Engineer: The target is dihydrofolate reductase from Actinomycetes.

Target sequence: MRTLTYFVAVSIDGYACGPDNSHDFYEAPDPGGELGDNGQFHVDEYPELLPTVARAHLGLDVPNKHFDTMLQGRGSYQVALDEGVTSPYDHMRQIVFSHSLPTDVDPNVTVVATDPLETVRELKKEESPLGIVTVGGPAMAGYLLPEIDELVIKRYPVVAGHGRPLFEGAAFAPARFERLSSTTFRGGADYTLFRRRVPTAA

Starting minibinder sequence: DLKFLAYALKRTGFGDAKVLFKSIAKEQGIDDDEEIDKLYDKAQKEYSDRLNKFSDFDFDDDDDDDFFDFDD

Modelled complex:
Amino acid sequence: MRTLTYFVAVSIDGYACGPDNSHDFYEAPDPGGELGDNGQFHVDEYPELLPTVARAHLGLDVPNKHFDTMLQGRGSYQVALDEGVTSPYDHMRQIVFSHSLPTDVDPNVTVVATDPLETVRELKKEESPLGIVTVGGPAMAGYLLPEIDELVIKRYPVVAGHGRPLFEGAAFAPARFERLSSTTFRGGADYTLFRRRVPTAA
Amino acid sequence: DLKFLAYALKRTGFGDAKVLFKSIAKEQGIDDDEEIDKLYDKAQKEYSDRLNKFSDFDFDDDDDDDFFDFDD
Repeated sequence: MRTLTYFVAVSIDGYACGPDNSHDFYEAPDPGGELGDNGQFHVDEYPELLPTVARAHLGLDVPNKHFDTMLQGRGSYQVALDEGVTSPYDHMRQIVFSHSLPTDVDPNVTVVATDPLETVRELKKEESPLGIVTVGGPAMAGYLLPEIDELVIKRYPVVAGHGRPLFEGAAFAPARFERLSSTTFRGGADYTLFRRRVPTAA
Repeated sequence: DLKFLAYALKRTGFGDAKVLFKSIAKEQGIDDDEEIDKLYDKAQKEYSDRLNKFSDFDFDDDDDDDFFDFDD
């Protein structure tokens, strides 16, 4: 079965964004106009997680490495629609959870008005060498947590003090994950891959 | 476009998001660094304002921010 991965940035103290949904506190000082090792790692390892416009600018014509399907909430997708962009990640299958969007927004975008958990379970049964990714919306991640198989956690060396937690609204139910790898960068950020541990009960 | 780009890079925690944003803005013909900075900041504020509307409405009005129904 395919995996569902939550790909998200986090503060030292466990917040995905500020209480007003700001993400600007992850900004490092301007390094002089070139991508550093952190940005270059994203381009090299997760090229499919760049929007189509960024891929075109960088001249990226490479196959997806990890994911072929992206899950988005309505709010995240609406930002692109407000600018007339109906397929912001045209190299991926895009699924948008909404009760009110038309179902014919774009041929490459599927609008789903039913339970996101059920949708994920059906997607996992499909045959594909690549996985499914959700790239934010702490509330969506909290709802999908029972079905999340892997985490790509991008921890930045910043304390938010308060904000929206990574799994907003999730019930208290500790789930165990194994750290598979960690890559550190000059500015103090790291990418850590975790995989959910399968219980080995008899 | 550029507002969506600023949001998408920041949401995924893309390292050096503003660097890539500036490079793309210049390719699209916006050469003034001060104008680019203002556009980047405006895009982040518009995104924050949009998502904050979810916290001002009951959860049944999730079409603007997050449509999830957590009643099941």

Analyst: All structures and binding effects here are predicted, not measured.

Engineer: With I24G and D64P, does the binder bind the target better or worse than the starting design?

Analyst: Worse, by prediction, so both are dropped. Binder Ile24, in helix 2, rests against target Ala54 and His57, whereas glycine only grazes His57. In the binder's tail, Pro64 loses Asp64's faint touch on target Gly75. Lost packing and a floppier helix could explain the decline, but neither mutation is tested alone.

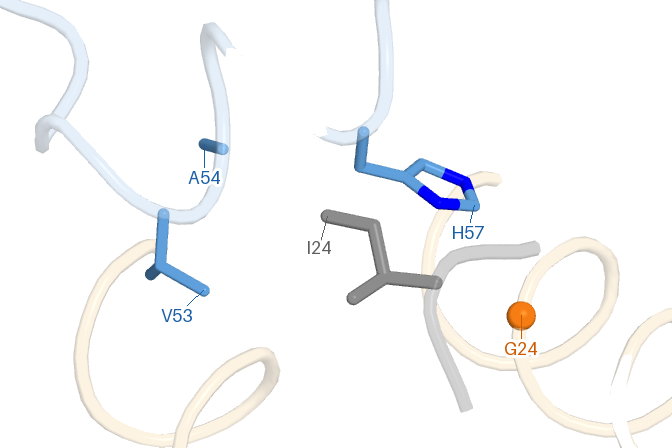
I24G near target Val53, Ala54 and His57, with the old side chain gray, the new orange and target residues blue. In every panel, a dashed line is a polar contact in that particular model; the text follows the consensus of the predictions, so the two can differ.

Engineer: Is D1M with F67E an improvement or a regression in binding?

Analyst: A predicted improvement, and the new running best. Binder Asp1 puts a negative charge beside target Glu83. Methionine removes it, keeps the backbone hydrogen bond to Glu83, and meets target Val53 and Val85. In the tail, Glu67 gives up Phe67's contacts with target Phe97 and Pro116. Relieved repulsion plausibly helps, though either mutation could be responsible.

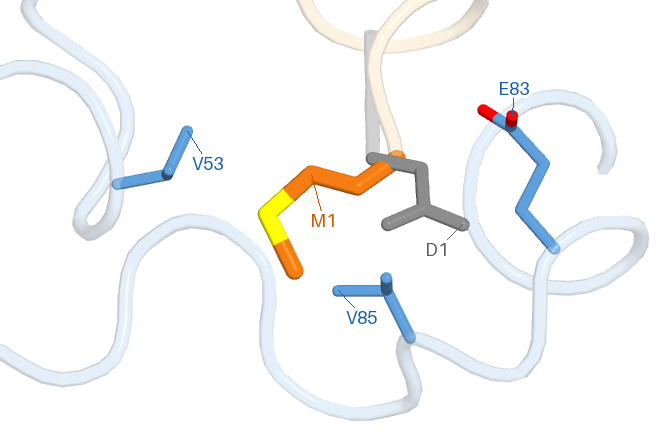
D1M near target Val53, Glu83 and Val85.

Engineer: Does Q44S gain or lose affinity relative to the running best?

Analyst: Neither, as modelled, so it is not kept. Binder Gln44, in helix 3, lies against target Ser22 and Asp24, while serine hydrogen-bonds to Asp24. One polar side chain seems able to replace another here.

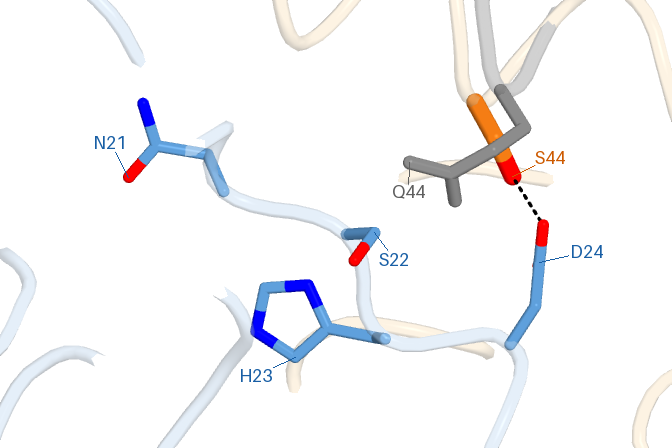
Q44S near target Ser22 and Asp24.

Engineer: What is the binding consequence of Y47H?

Analyst: None is predicted, and tyrosine stays. This helix 3 ring trades target His23 for Val79, while binder Arg50 and Phe54 add packing against target Asp82 and Gln78 respectively. The gains may offset the loss.

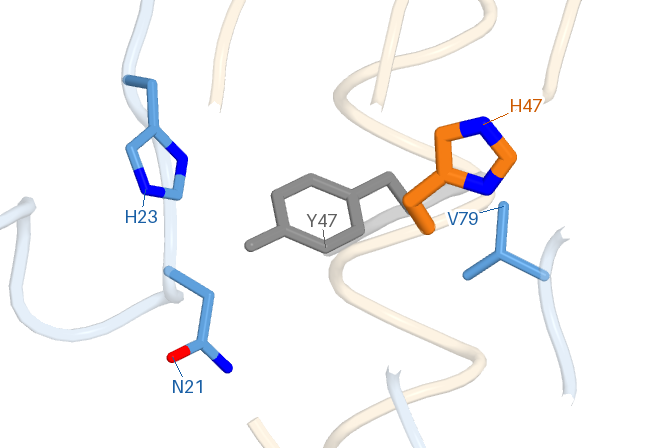
Y47H near target Asn21, His23 and Val79.

Engineer: With M1Y, would the complex be more or less stable?

Analyst: Far less stable, by prediction, so Met1 remains. Tyrosine retains the contacts with target Val53 and Glu83 but loses Val85. Nearby, binder Phe4 loses its backbone hydrogen bond to target Glu83 and its contact with Tyr89. The bulky ring may unseat the start of helix 1.

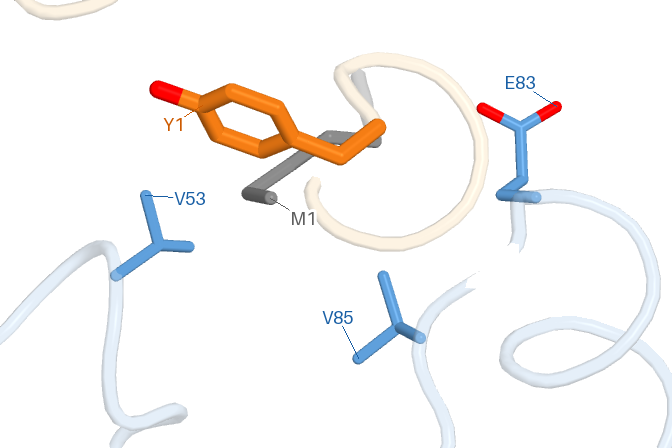
M1Y near target Val53, Glu83 and Val85.

Engineer: Does the design with R11K, R50I and D72N bind the target better or worse than the running best?

Analyst: Better, as computed, and all three enter the running best. In helix 1, Lys11 keeps arginine's hydrogen bond to target Ser76 and replaces one to Gly136's backbone with packing against Val135 and Gly136. In helix 3, Ile50 still meets target Gln78, Val79 and Asp82 but cannot form arginine's salt bridge with Asp82, which now pairs with binder Lys3. Binder position 72 has no lasting contact either way. The credit cannot be divided.

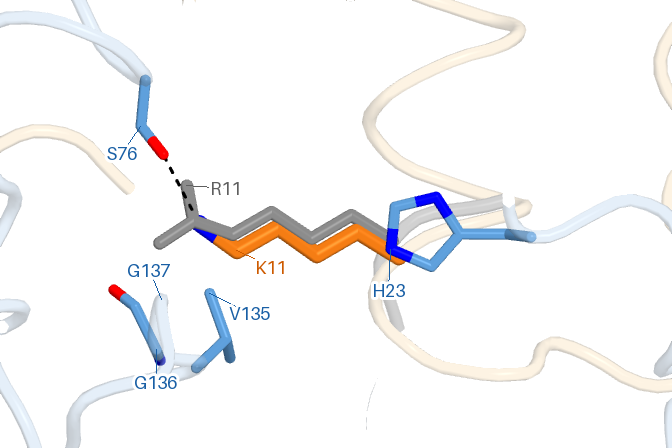
R11K near target Ser76, Val135 and Gly136.

Engineer: Is F4Y with L5F an improvement or a regression?

Analyst: A large predicted regression, so both are discarded. Binder Phe4 nestles among target Pro51, Val79, Ala80, Pro88 and Tyr89, while binder Leu5 brushes target Pro51, Val53 and Ala54. The variant cannot be placed reliably, leaving its contacts unknown. A hydroxyl may be costly in that nonpolar pocket, or the neighboring ring may crowd the interface.

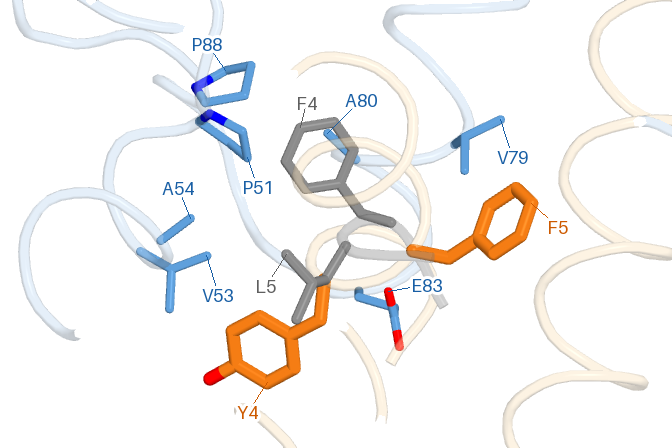
F4Y and L5F overlaid on the earlier design's pose, near target Pro51, Val53, Val79 and Pro88.

Engineer: Does F70Y gain or lose affinity?

Analyst: Neither is expected, and Phe70 stays. This tail position loses its contact with target Tyr143, while binder Phe59 picks up target Ser98, His99 and Ala113. The tail seems able to rearrange at little cost.

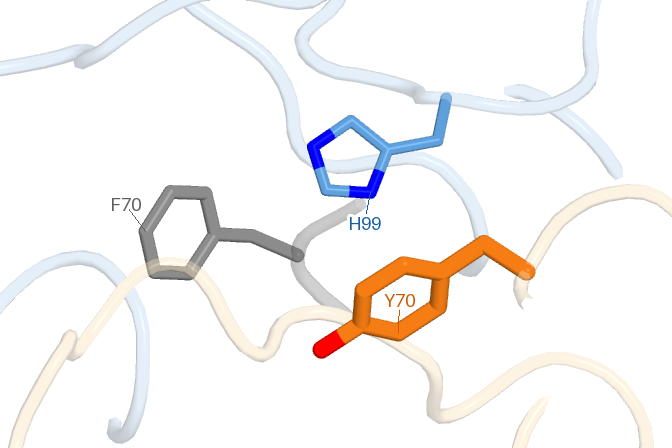
F70Y near target His99, with the old binder overlaid on the new pose.

Engineer: How would you sum up the effect of D16G on binding?

Analyst: Predicted improvement, making this the running best. Binder Asp16, in the loop before helix 2, contacts target Leu35 and hydrogen-bonds to Gly36's backbone. Glycine merely skims Leu35, but binder Lys11 gains target His23, and binder Gln44 and Tyr47 hydrogen-bond to the backbones of target Asp20 and Asn21. Greater backbone freedom, or less negative charge near an acidic target loop, may let the helices settle better.

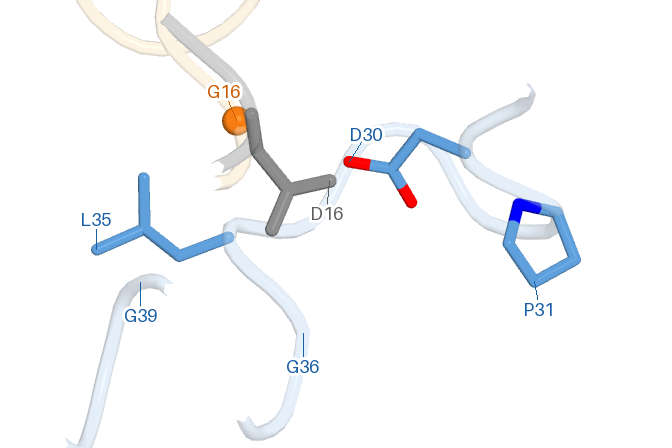
D16G near target Asp30, Leu35 and Gly36.

Engineer: Would Y7H with K10A make the complex more or less stable?

Analyst: Less stable, as modelled, so neither is kept. In helix 1, His7 still touches target Ser76 and Val79 but lacks tyrosine's hydrogen bond to Ser76. Ala10 still touches target His23 but lacks lysine's salt bridge with Asp24. Either missing polar link could account for the decline.

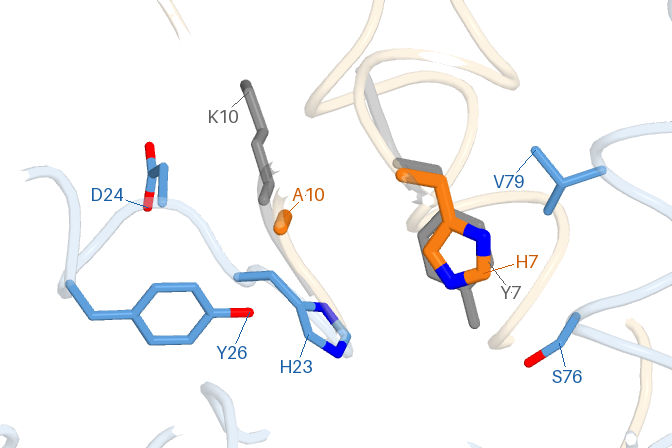
Y7H and K10A near target His23, Asp24, Ser76 and Val79.

Engineer: Does M1A bind better or worse than the running best?

Analyst: Neither; predicted binding is about equal, and Met1 stays. Alanine keeps the backbone hydrogen bond to target Glu83 but loses Val53 and Val85. Methionine's packing therefore looks dispensable, suggesting that any benefit from D1M lies in removing the charge.

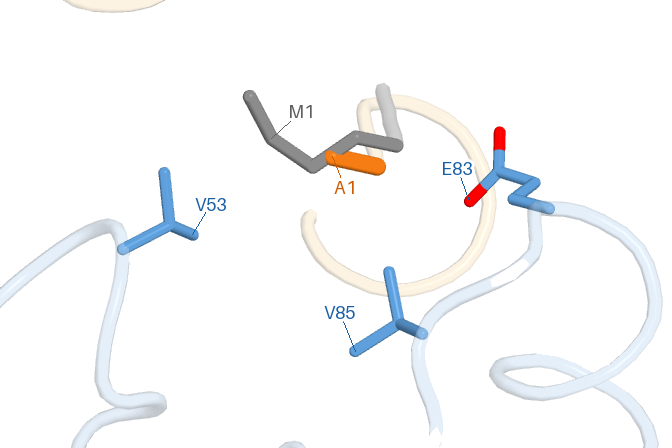
M1A near target Val53, Glu83 and Val85.

Engineer: Is D61H with F70Q an improvement or a regression?

Analyst: It is predicted to perform on par, and is not adopted. Neither tail position holds a steady target contact in the running best or the variant, which probably explains the indifference.

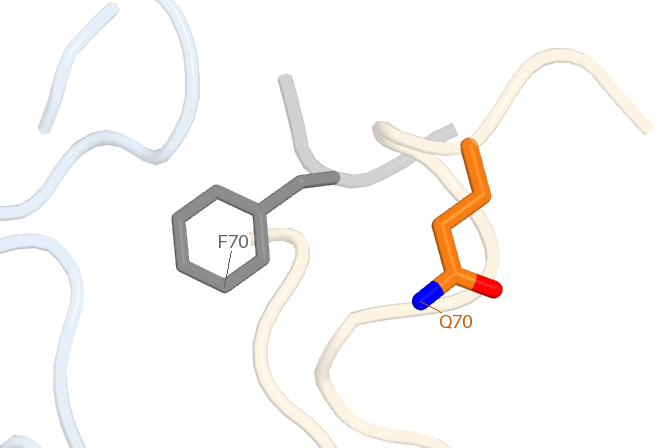
F70Q, with the old binder overlaid on the new pose and no target residue close enough to draw.

Engineer: Does F4M with F54Y gain or lose affinity?

Analyst: It loses a great deal of predicted affinity and is dropped. The binder sits differently: Met4 abandons Phe4's pocket, and loop position 54 moves from target Arg74, Gly75 and Gln78 to Pro51, Val53 and Ala54. Both designs replacing Phe4 fare badly, suggesting it is an anchor, although each carries a second mutation.

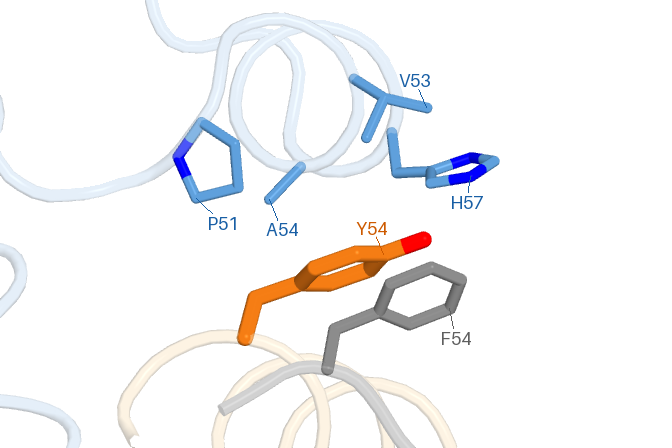
F54Y near target Pro51, Val53 and Ala54, with the old binder overlaid on the new pose.

Engineer: Briefly, what does Q44L do to binding?

Analyst: A steep predicted decline, so Gln44 remains. In the running best it hydrogen-bonds to target Asp20's backbone and leans on Ser22. With leucine, no dependable binding arrangement emerges. Since serine is tolerated in an earlier design, this polar target loop probably needs a hydrogen-bonding partner.

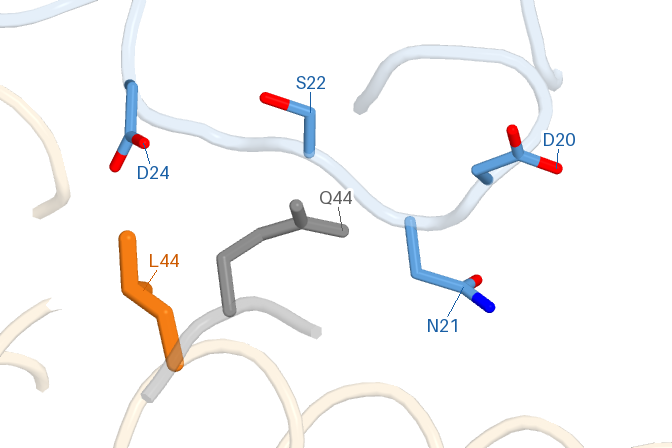
Q44L overlaid on the earlier design's pose, near target Asp20, Ser22 and Asp24.

Engineer: Would K11Y with A17I leave the complex more or less stable?

Analyst: Less stable, as computed, so neither is kept. Binder Tyr11 reaches target Val8, Ala9 and Gly137 but lacks lysine's hydrogen bond to Ser76, and binder Thr12 loses its backbone bond to target Lys154. Binder position 17, in helix 2, only shifts from grazing target Glu27 to grazing Tyr26. The ring may displace the end of helix 1, though Ile17 could contribute.

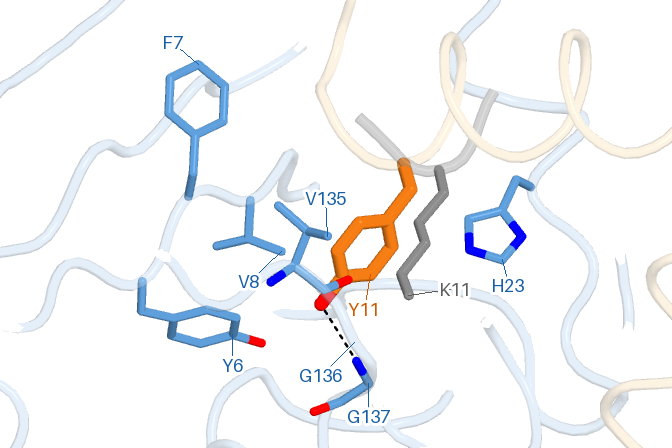
K11Y near target Val8, Val135 and Gly137.

Engineer: Does K3M bind better or worse than the running best?

Analyst: Far worse, by prediction, so Lys3 stays. This helix 1 lysine forms a salt bridge with target Asp82 and contacts Glu83. Methionine instead meets target Gly59 as the binder shifts, and hydrogen bonds to target Lys154, Asp20 and Asn21 disappear. The positive charge probably helps hold the binder against the acidic Asp82 and Glu83.

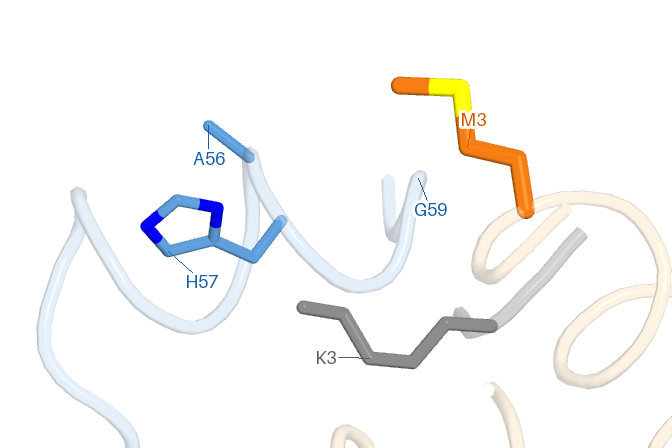
K3M near target Ala56, His57 and Gly59, with the old binder overlaid on the new pose.

Engineer: Is I24L with D56L an improvement or a regression?

Analyst: A large predicted regression, and both are dropped. Binder Ile24 sits against target Ala54 and His57, while binder Asp56, in the tail, has no lasting contact. The variant has no trustworthy placement, so contacts cannot explain the result. Altered branching at 24 or an exposed greasy group at 56 might be responsible.

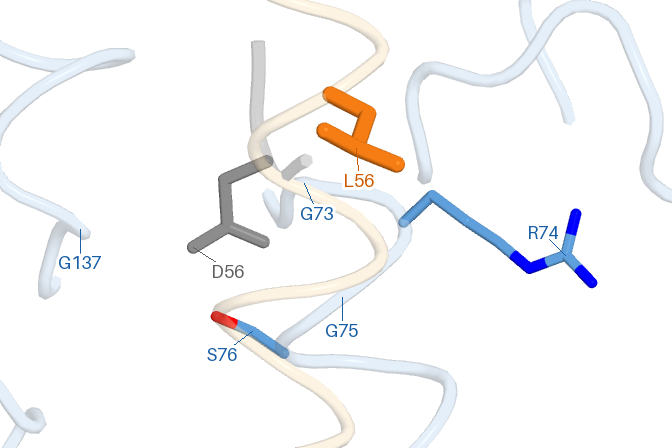
D56L overlaid on the earlier design's pose, near target Arg74, Gly75 and Ser76.

Engineer: Which design is best overall?

Analyst: The one carrying D1M, R11K, D16G, R50I, F67E and D72N, predicted to bind far better than the start, with a confidently modelled interface.

Its sequence: MLKFLAYALKKTGFGGAKVLFKSIAKEQGIDDDEEIDKLYDKAQKEYSDILNKFSDFDFDDDDDDDEFDFDN

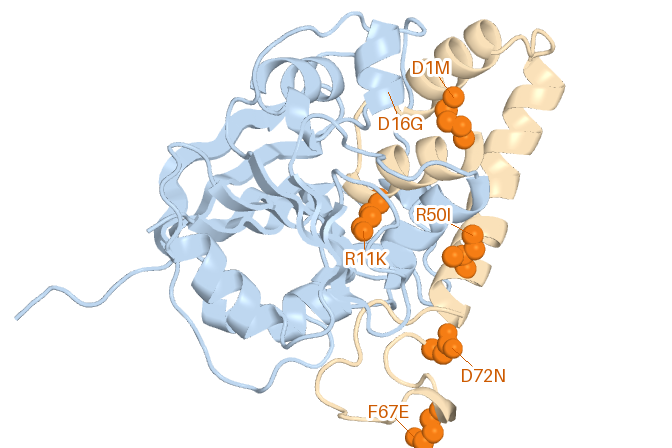
The final complex, with the target pale blue, the binder pale orange and side chains that differ from the start as orange spheres.

Engineer: What does this target want from a binder?

Analyst: The predictions favor a helix 1 with phenylalanine at 4 in the pocket around target Pro51 and Val79, and a positive charge at 3 facing target Asp82. Combined mutations also suggest keeping binder Tyr7 and Lys11 for hydrogen bonds to target Ser76, Lys10 opposite target Asp24, and Ile24 against target Ala54 and His57. Binder Phe14 fills a patch around target Leu35 and Val43, though no design tests it.

They also favor glycine at binder position 16, a polar side chain at 44, and methionine or alanine at 1, while the far tail seems to matter little. They disfavor tyrosine at 1, nonpolar replacements at 3 or 44 and, less certainly, any change to Phe4.